# Fitting an antibody to the helices and sheet of KhpA

The surface we are looking at belongs to the RNA-binding protein KhpA. It runs from a helical patch, where hydrophobic side chains lie near arginines, across a sheet carrying both greasy and acidic residues, and out to the neighbouring loops. Our binder is an antibody Fv, numbered sequentially along each chain.

Target: MLKDLVEYVAKSLVDVPEAVEVKEIEGEQTTVIELKVAKEDLGKVIGRQGRTARALRTILGAASTKAQKRAVLEILE

Starting design: VH: DVQLKQSGSSLVQPSQSLSVTCTVSGFHFKLYAFHWVRQSPGKGLEWLGVIFFDGDTAYNAAFISRLSITKDNSKSQVFFKMNSLQARDTAIYYCARHWSISDFTTYSRYWGQGTSVTVSS VL: DIQVTQTPSSLSASLGGKVTITCKTSQDDSGAIAWYQHKPGKGPRLLIHYVTILRPGIPSRFSGSGSGRDYSFSISNLEPEDIATYYCLQYDFPATFGGGTKLEIK

Modelled complex:
């Protein structure tokens, strides 16, 4: 599940893994993954210059190809 | 709550420049992209451009020669400047923020109150 | 750049009725379509994104559909508060709004 992939990675990056929330919203052509983390952990999920967030979006895109659906990651406060 | 507060309405003479400041409340201003959109009587809503979280910008091709978007992360402010205004540029100008952090998507959830700009004849 | 043709430019409909607004893109879109409601004196309100996904708090009488170059937005059970101008937005970069549809309820 794409939700489980995002959740696993996010929990591995943050100081407060119990605050990680991941929601999966299914559209016809797009799956939206909403990620929330503790306020103090946002920097760890985003990384310097957004590199960590970009990498996570790339992995999610590659993983979603099997499902024949576009996946998008929305990181929320 | 997130609030985007824009500088007030202005009356501009033809060929002059417009400057609008968008001041943003809430956390993590520097991690978001900010868009500018205008609403004119003749064309409705038009997307004008964006400044991304890393400071890179992109502009609507029709405006690129006279439009500049910048920001100041320490003040949580986005600055919009457009040169060489003409009557057709009379519009309400909006700043807007995307829903998600560090995203290159160009739809917006949070909008400023709008800045009414009238270009005198 | 991607052109967006939104039709019709205006609509008049009865309370409790249904309306449908269409957007046509000049090339295939990847499903990056949003629908906004815009009322005077307020910023635009996001109703739908990614073609079909309703924002939290938006009534289910609003709906979206489509693929390729042809996208539709419908409002059923029209209510007085639905008087507004509606816009589609395609956001396969760079973003382009449709021309808008003014909805009046008689």
């Amino acid at each position: 599940m794409l939700k489980d992939l995002v959740e696993y990675v996010a929990k591995s990056l943050v100081d407060v893994p119990e605050a990680v929330e991941v929601k999966e919203i299914e559209g016809e052509q797009t799956t939206v993954i909403e990620l929330k983390v503790a306020k103090e952990d946002l920097g760890k999920v985003i990384g310097r210059q957004g590199r960590t967030a970009r990498a996570l979006r790339t992995i999610l895109g590659a993983a979603s190809t099997k499902a024949q659906k576009r996946a998008v990651l929305e990181i929320l406060e | 709550d997130v609030q985007l507060k824009q500088s007030g309405s202005s009356l501009v003479q033809p060929s002059q420049s417009l400057s609008v400041t968008c001041t943003v409340s809430g956390f993590h201003f520097k991690l978001y992209a900010f868009h500018w959109v205008r609403q004119s009587p003749g064309k409705g809503l038009e997307w004008l451009g964006v400044i991304f979280f890393d400071g890179d910008t992109a502009y609507n091709a029709a405006f690129i020669s006279r439009l500049s978007i910048t920001k100041d992360n320490s003040k949580s402010q986005v600055f919009f400047k457009m040169n060489s205004l003409q009557a057709r540029d009379t519009a309400i100008y909006y700043c807007a923020r995307h829903w998600s952090i560090s995203d290159f998507t160009t739809y917006s959830r949070y909008w400023g109150q709008g800045t009414s700009v009238t270009v005198s004849s | 750049d991607i052109q967006v043709t939104q039709t019709p430019s205006s609509l008049s409909a009865s309370l409790g009725g249904k309306v449908t607004i269409t957007c046509k893109t000049s090339q295939d879109d990847s499903g990056a379509i949003a629908w906004y409601q815009h009322k005077p004196g307020k910023g635009p309100r996001l109703l739908i994104h990614y073609v079909t996904i309703l924002r939290p708090g938006i009534p289910s009488r609003f709906s979206g559909s489509g693929s390729g170059r042809d996208y539709s937005f419908s409002i059923s059970n029209l209510e007085p508060e639905d008087i507004a101008t509606y816009y589609c937005l395609q956001y396969d970069f760079p973003a382009t709004f449709g021309g808008g549809t003014k909805l009046e309820i008689k």

At the outset, heavy CDR-H3 lies against target L42, I46 and R57 and pairs with the strand at I75, while light CDR-L2 covers target I25, T30, V32 and V72. All the structures and binding changes here come from computation, not experiment. Each round makes its swaps in the parent, the best design so far.

## Round 1: heavy F53V/Y107F and light S30G

Heavy F53V/Y107F with light S30G is predicted to weaken binding. In the parent, heavy F53 rests on target Q49 and G50, heavy Y107 hydrogen-bonds to target E74, and light S30 to target R70. The swaps remove both hydroxyls and shrink the ring to valine. Lost hydrogen bonds may matter, but the variant cannot be placed reliably, so we cannot see what replaces them.

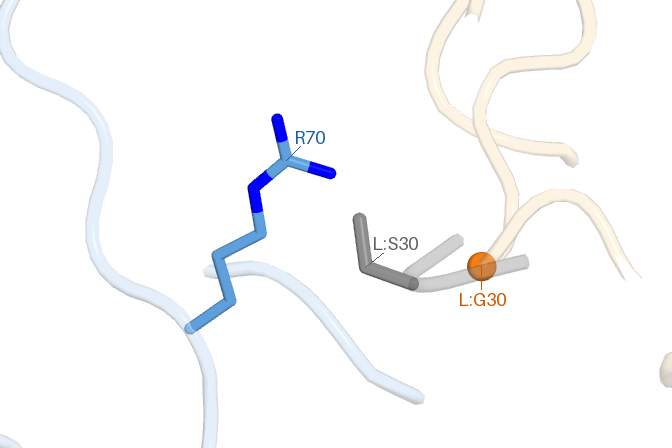
Light S30G near target R70, with the old side chain gray, the new one orange and target residues blue. Only one of the repeated predictions is pictured each time, with dashes for its possible hydrogen bonds; some don't hold up in repeat predictions, and the text doesn't count them.

## Round 2: heavy F53L and light S30D/V51A

With heavy F53L and light S30D/V51A, predicted binding is essentially unchanged. Light D30 trades serine's hydrogen bonds for a salt bridge to target R70, while heavy L53 and light A51 have no lasting hold on the target. Heavy H28 and light Y50 gain hydrogen bonds to target E77 and E74, respectively. Gains and losses may cancel, and we keep the parent.

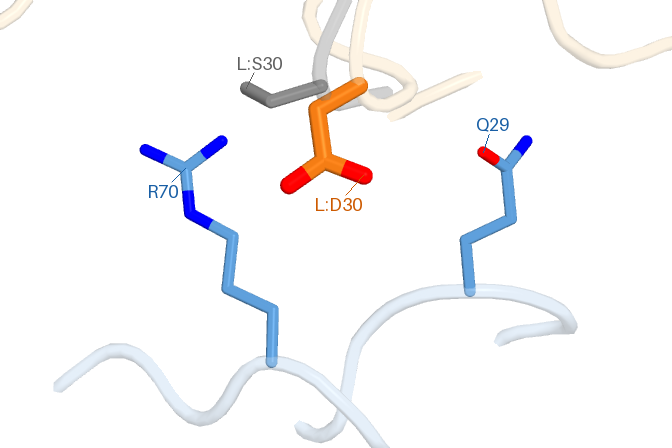
Light S30D beside target Q29 and R70.

## Round 3: heavy L31T/F104Y/Y107R

Heavy L31T/F104Y/Y107R is predicted to weaken binding greatly. Heavy L31 and F104 only graze target I46 and R54 in the parent, whereas heavy Y107 bonds to target E74. An arginine near that glutamate sounds attractive, but no dependable pose emerges, and we cannot single out a culprit.

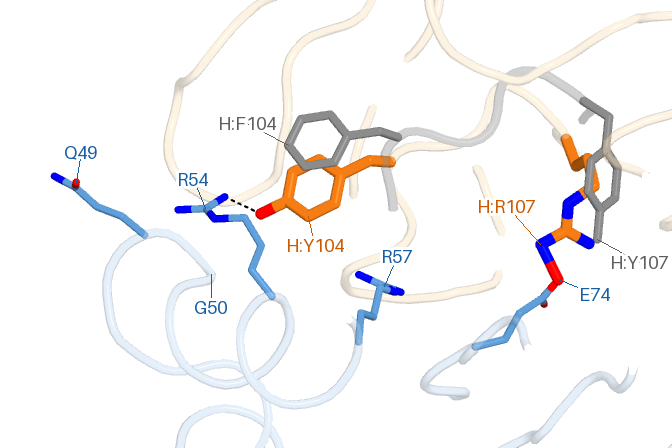
Heavy F104Y/Y107R with target Q49, G50, R54, R57 and E74.

## Round 4: heavy I101W

The single swap heavy I101W weakens predicted binding. The isoleucine, in CDR-H3, nestles against target L42, I46 and E77, and its backbone hydrogen-bonds to target R57 and I75. With tryptophan the pose becomes uncertain, perhaps because a residue held by its backbone has little freedom to accommodate a large ring.

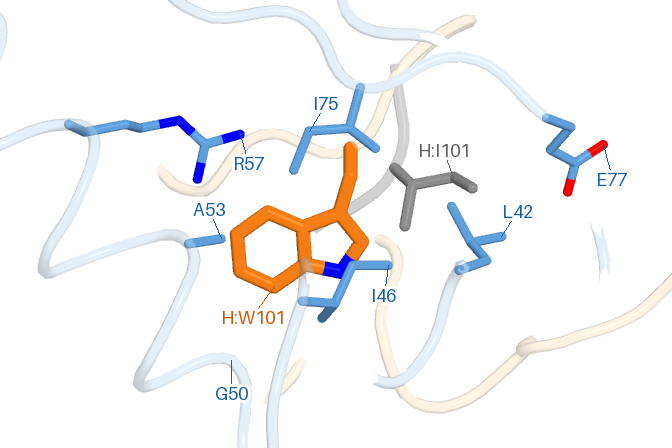
Heavy I101W among target L42, I46, G50, A53, R57, I75 and E77.

## Round 5: heavy I101L/D103Y/Y107K

For heavy I101L/D103Y/Y107K, the prediction is much weaker binding. Leucine reshapes the side chain facing target L42 and I46, tyrosine removes the charge that pairs with target R57, and lysine replaces the hydrogen-bond partner of target E74. Any of these could contribute, and the modelled complex is too uncertain to tell us more.

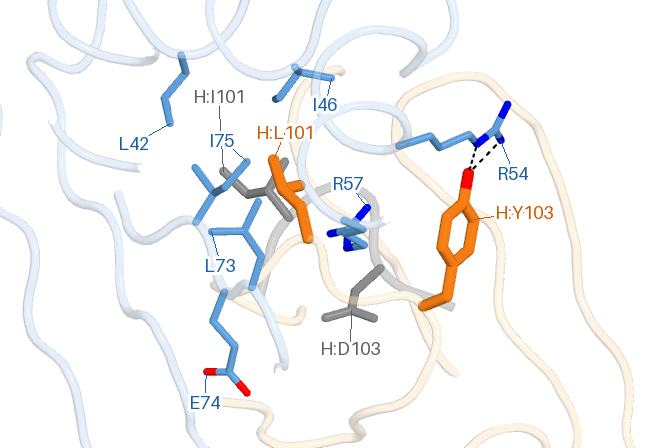
Heavy I101L/D103Y with target L42, I46, R54, R57, E74 and I75.

## Round 6: heavy F53L/I101A/F104Q

Heavy F53L/I101A/F104Q is predicted to strengthen binding greatly, and becomes the parent. Heavy A101 gives up target E77 but keeps L42, I46 and the backbone hydrogen bonds. Heavy L53 only brushes the target, and heavy Q104 has no consistent partner.

Now look at the neighbours. Heavy H28 leaves target E77 and bonds to the backbone of target K39, heavy L31 reaches target L42, and heavy S102 meets target I46. A smaller residue at heavy 101 may let the loops settle closer, though this round alone cannot assign the credit.

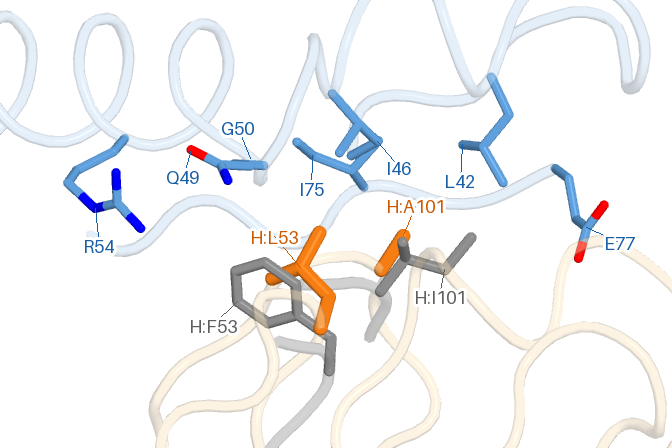
Heavy I101A/F53L with target L42, I46, Q49, G50, R54, I75 and E77.

## Round 7: heavy A101V

Heavy A101V is predicted to weaken binding, so alanine stays. Valine keeps target I46 and the bond to R57, but loses L42 and the backbone pairing with I75. Heavy H28 also lets go of target K39 and L42, and heavy S100 of target R57. Even a little extra bulk seems to unseat the loop.

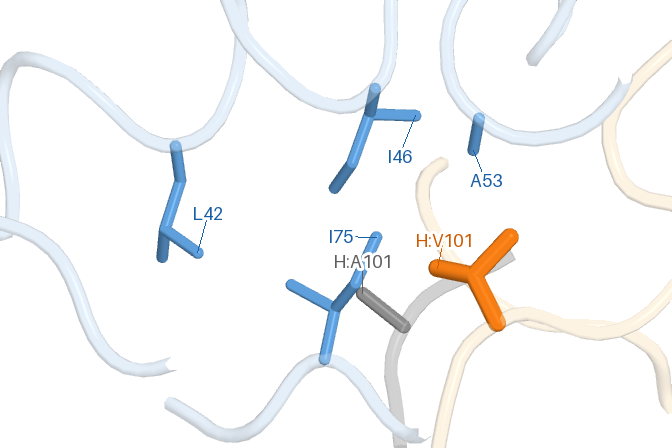
Heavy A101V beside target L42, I46, A53 and I75.

## Round 8: heavy W99Y/S102G and light D29I

Combining heavy W99Y/S102G with light D29I strengthens predicted binding, and all three swaps carry forward. Heavy Y99 still lies over target E74 and L76, without tryptophan's hydrogen bond to E74. Heavy G102 loses target I46 but keeps its backbone bond to R57. Light I29 just reaches target R70, while light Y50 and the light S30 side chain release it. These contacts, mostly losses, do not explain the gain.

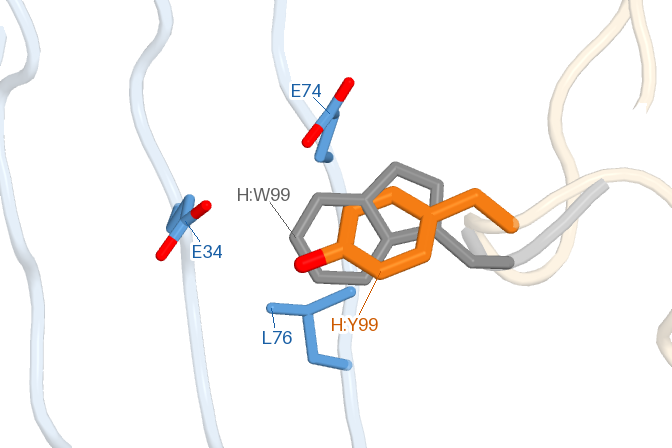
Heavy W99Y near target E34, E74 and L76.

## Round 9: heavy Y99S and light V51P/I53R

Weaker binding is predicted for heavy Y99S with light V51P/I53R. Serine leaves little of the ring's contact with target E74 and L76, and light P51 drops a faint contact with target Q29. Light R53 forms a salt bridge to target E34 but abandons I25, G27 and V32. Apparently the new polar contacts do not repay the lost packing, and the parent stands.

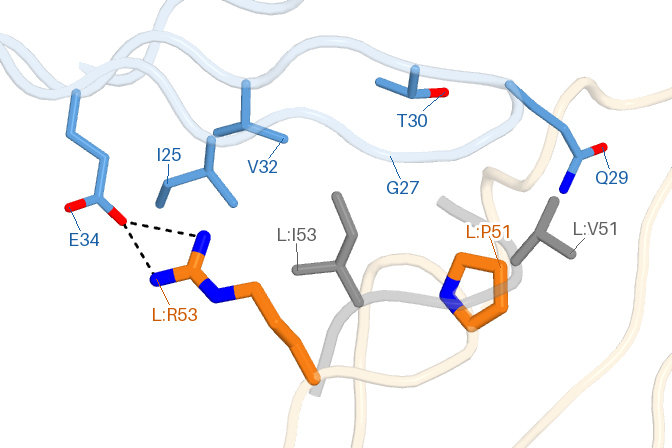
Light I53R/V51P with target I25, G27, Q29, T30, V32 and E34.

## Round 10: light I53H

On its own, light I53H is predicted to weaken binding. Histidine still covers target I25 and V32, but loses G27, and light T52 slips off target E28. Light H49 gains a hydrogen bond to target E74. A flat, polar ring probably suits this greasy patch of sheet less well than isoleucine.

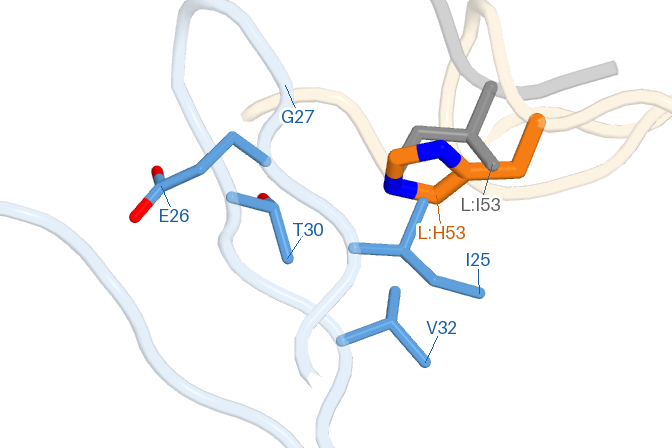
Light I53H against target I25, E26, G27, T30 and V32.

## Round 11: heavy L53E/D54Y/S100N

Predicted binding weakens sharply with heavy L53E/D54Y/S100N. In this parent heavy L53 rests on target Q49 and G50, while glutamate merely skims G50. Heavy Y54 keeps the contact with target Q49. Heavy N100 stays against target E74 but loses serine's hydrogen bonds to R57 and the I75 backbone. Asparagine may be too long for that spot, although it is not tested alone.

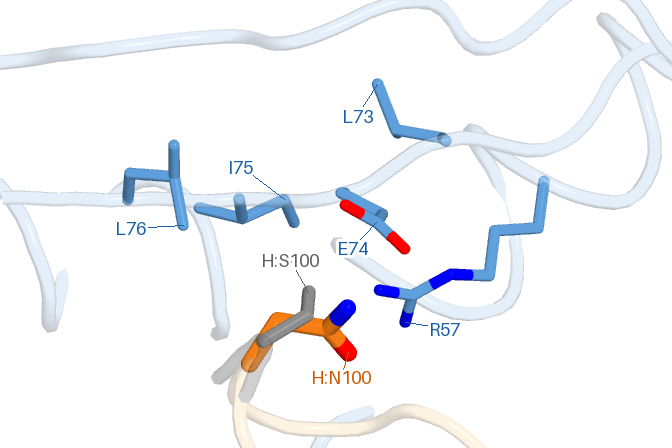
Heavy S100N with target R57, L73, E74, I75 and L76.

## Round 12: light I53N

Light I53N is predicted to weaken binding. Where isoleucine covers target I25, G27 and V32, asparagine scarcely reaches I25, and light T52 again loses target E28. Taken with arginine and histidine, this suggests a preference for a nonpolar side chain here.

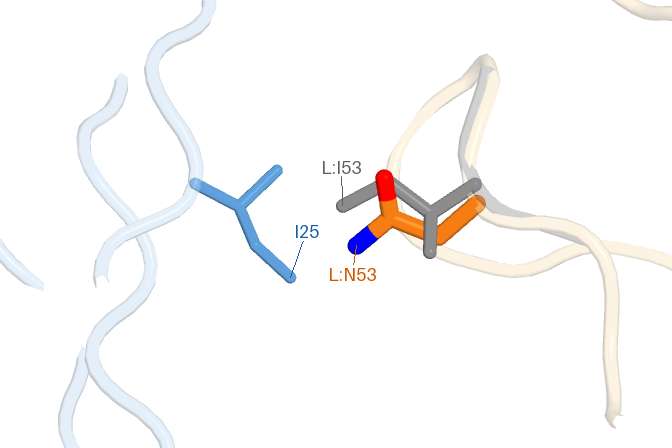
Light I53N near target I25, with the old binder laid onto the new pose.

## Round 13: heavy H28D/L53H and light H49K

Heavy H28D/L53H with light H49K brings a large weakening of predicted binding. Light K49, in the framework, makes salt bridges to target E34 and E74. But heavy D28 loses target K39 and L42, and heavy H53 keeps only G50. Heavy F27, Y32 and D54 also lose contacts with target K39, E77 and Q49, respectively. The loosened heavy chain plausibly outweighs the new charge pairs.

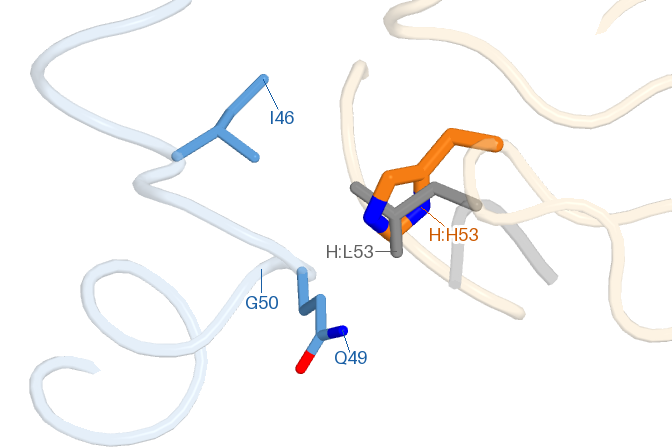
Heavy L53H beside target I46, Q49 and G50.

## Round 14: heavy A101I

Restoring isoleucine with heavy A101I is predicted to weaken binding greatly. It keeps alanine's contacts and adds packing against target I75, so the contacts alone do not explain the loss. Crowding would fit the results with valine and tryptophan. Because this swap stands alone, it also supports alanine as a contributor in round 6.

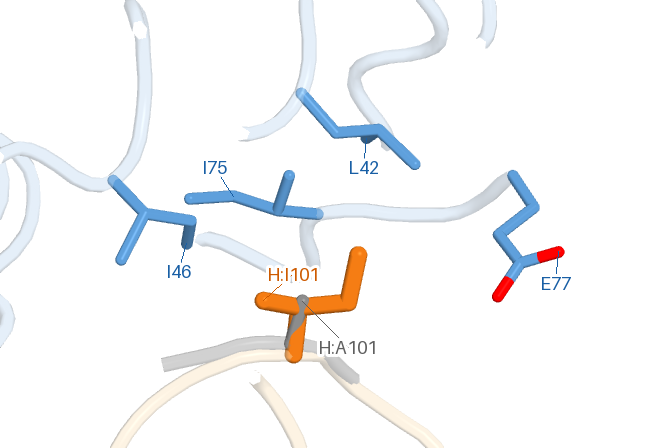
Heavy A101I among target L42, I46, I75 and E77.

## Round 15: light S30W

Light S30W is predicted to strengthen binding, and we keep it. Serine's backbone bond to target R70 gives way to one with T30, and the indole lies against Q29 and R70. Light D28 gains a hydrogen bond to target Q29 and heavy Q104 meets target R57, although heavy S100 loses its bond to that arginine and light CDR-L2 sheds some packing. A broad ring probably suits these long polar side chains, which offer both a carbon stem and a flat tip.

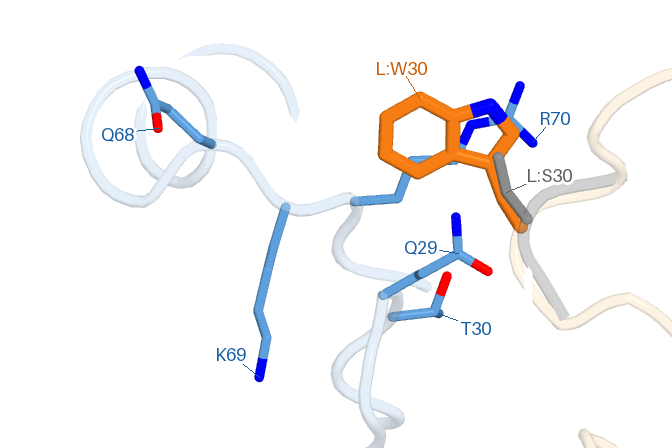
Light S30W with target Q29, T30, Q68, K69 and R70, the old binder laid onto the new pose.

## What this target wants

The best design carries heavy F53L/W99Y/I101A/S102G/F104Q and light D29I/S30W. Its modelled interface is confident, and it is predicted to bind far more strongly than the start.

Final design: VH: DVQLKQSGSSLVQPSQSLSVTCTVSGFHFKLYAFHWVRQSPGKGLEWLGVIFLDGDTAYNAAFISRLSITKDNSKSQVFFKMNSLQARDTAIYYCARHYSAGDQTTYSRYWGQGTSVTVSS VL: DIQVTQTPSSLSASLGGKVTITCKTSQDIWGAIAWYQHKPGKGPRLLIHYVTILRPGIPSRFSGSGSGRDYSFSISNLEPEDIATYYCLQYDFPATFGGGTKLEIK

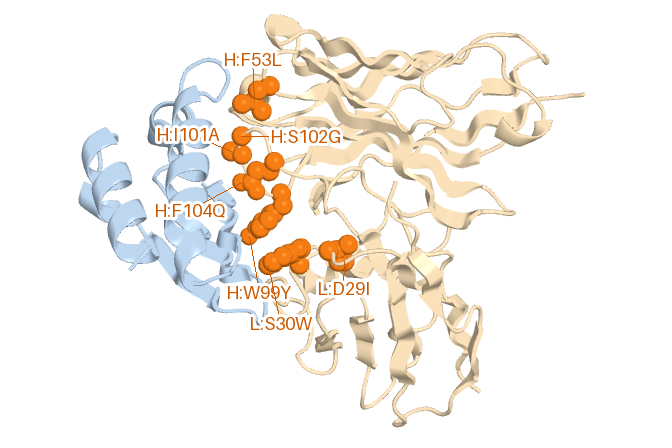
The final complex, with the target pale blue, the binder pale orange and side chains that differ from the start as orange spheres.

The predictions favor alanine at heavy 101, facing target L42 and I46 while its backbone bonds to R57 and I75. On the sheet they favor nonpolar isoleucine at light 53, over target I25 and V32, and beside target Q29 and R70 they favor tryptophan at light 30.

With less certainty, since these positions change only alongside others, they favor histidine at heavy 28 for target K39, a ring at heavy 99 for L76, serine at heavy 100 for the I75 backbone, aspartate at heavy 103 near R54 and R57, and tyrosine at heavy 107 for E74.

What they discourage is bulk at heavy 101, polar residues at light 53, and salt bridges gained at the expense of existing packing and backbone hydrogen bonds.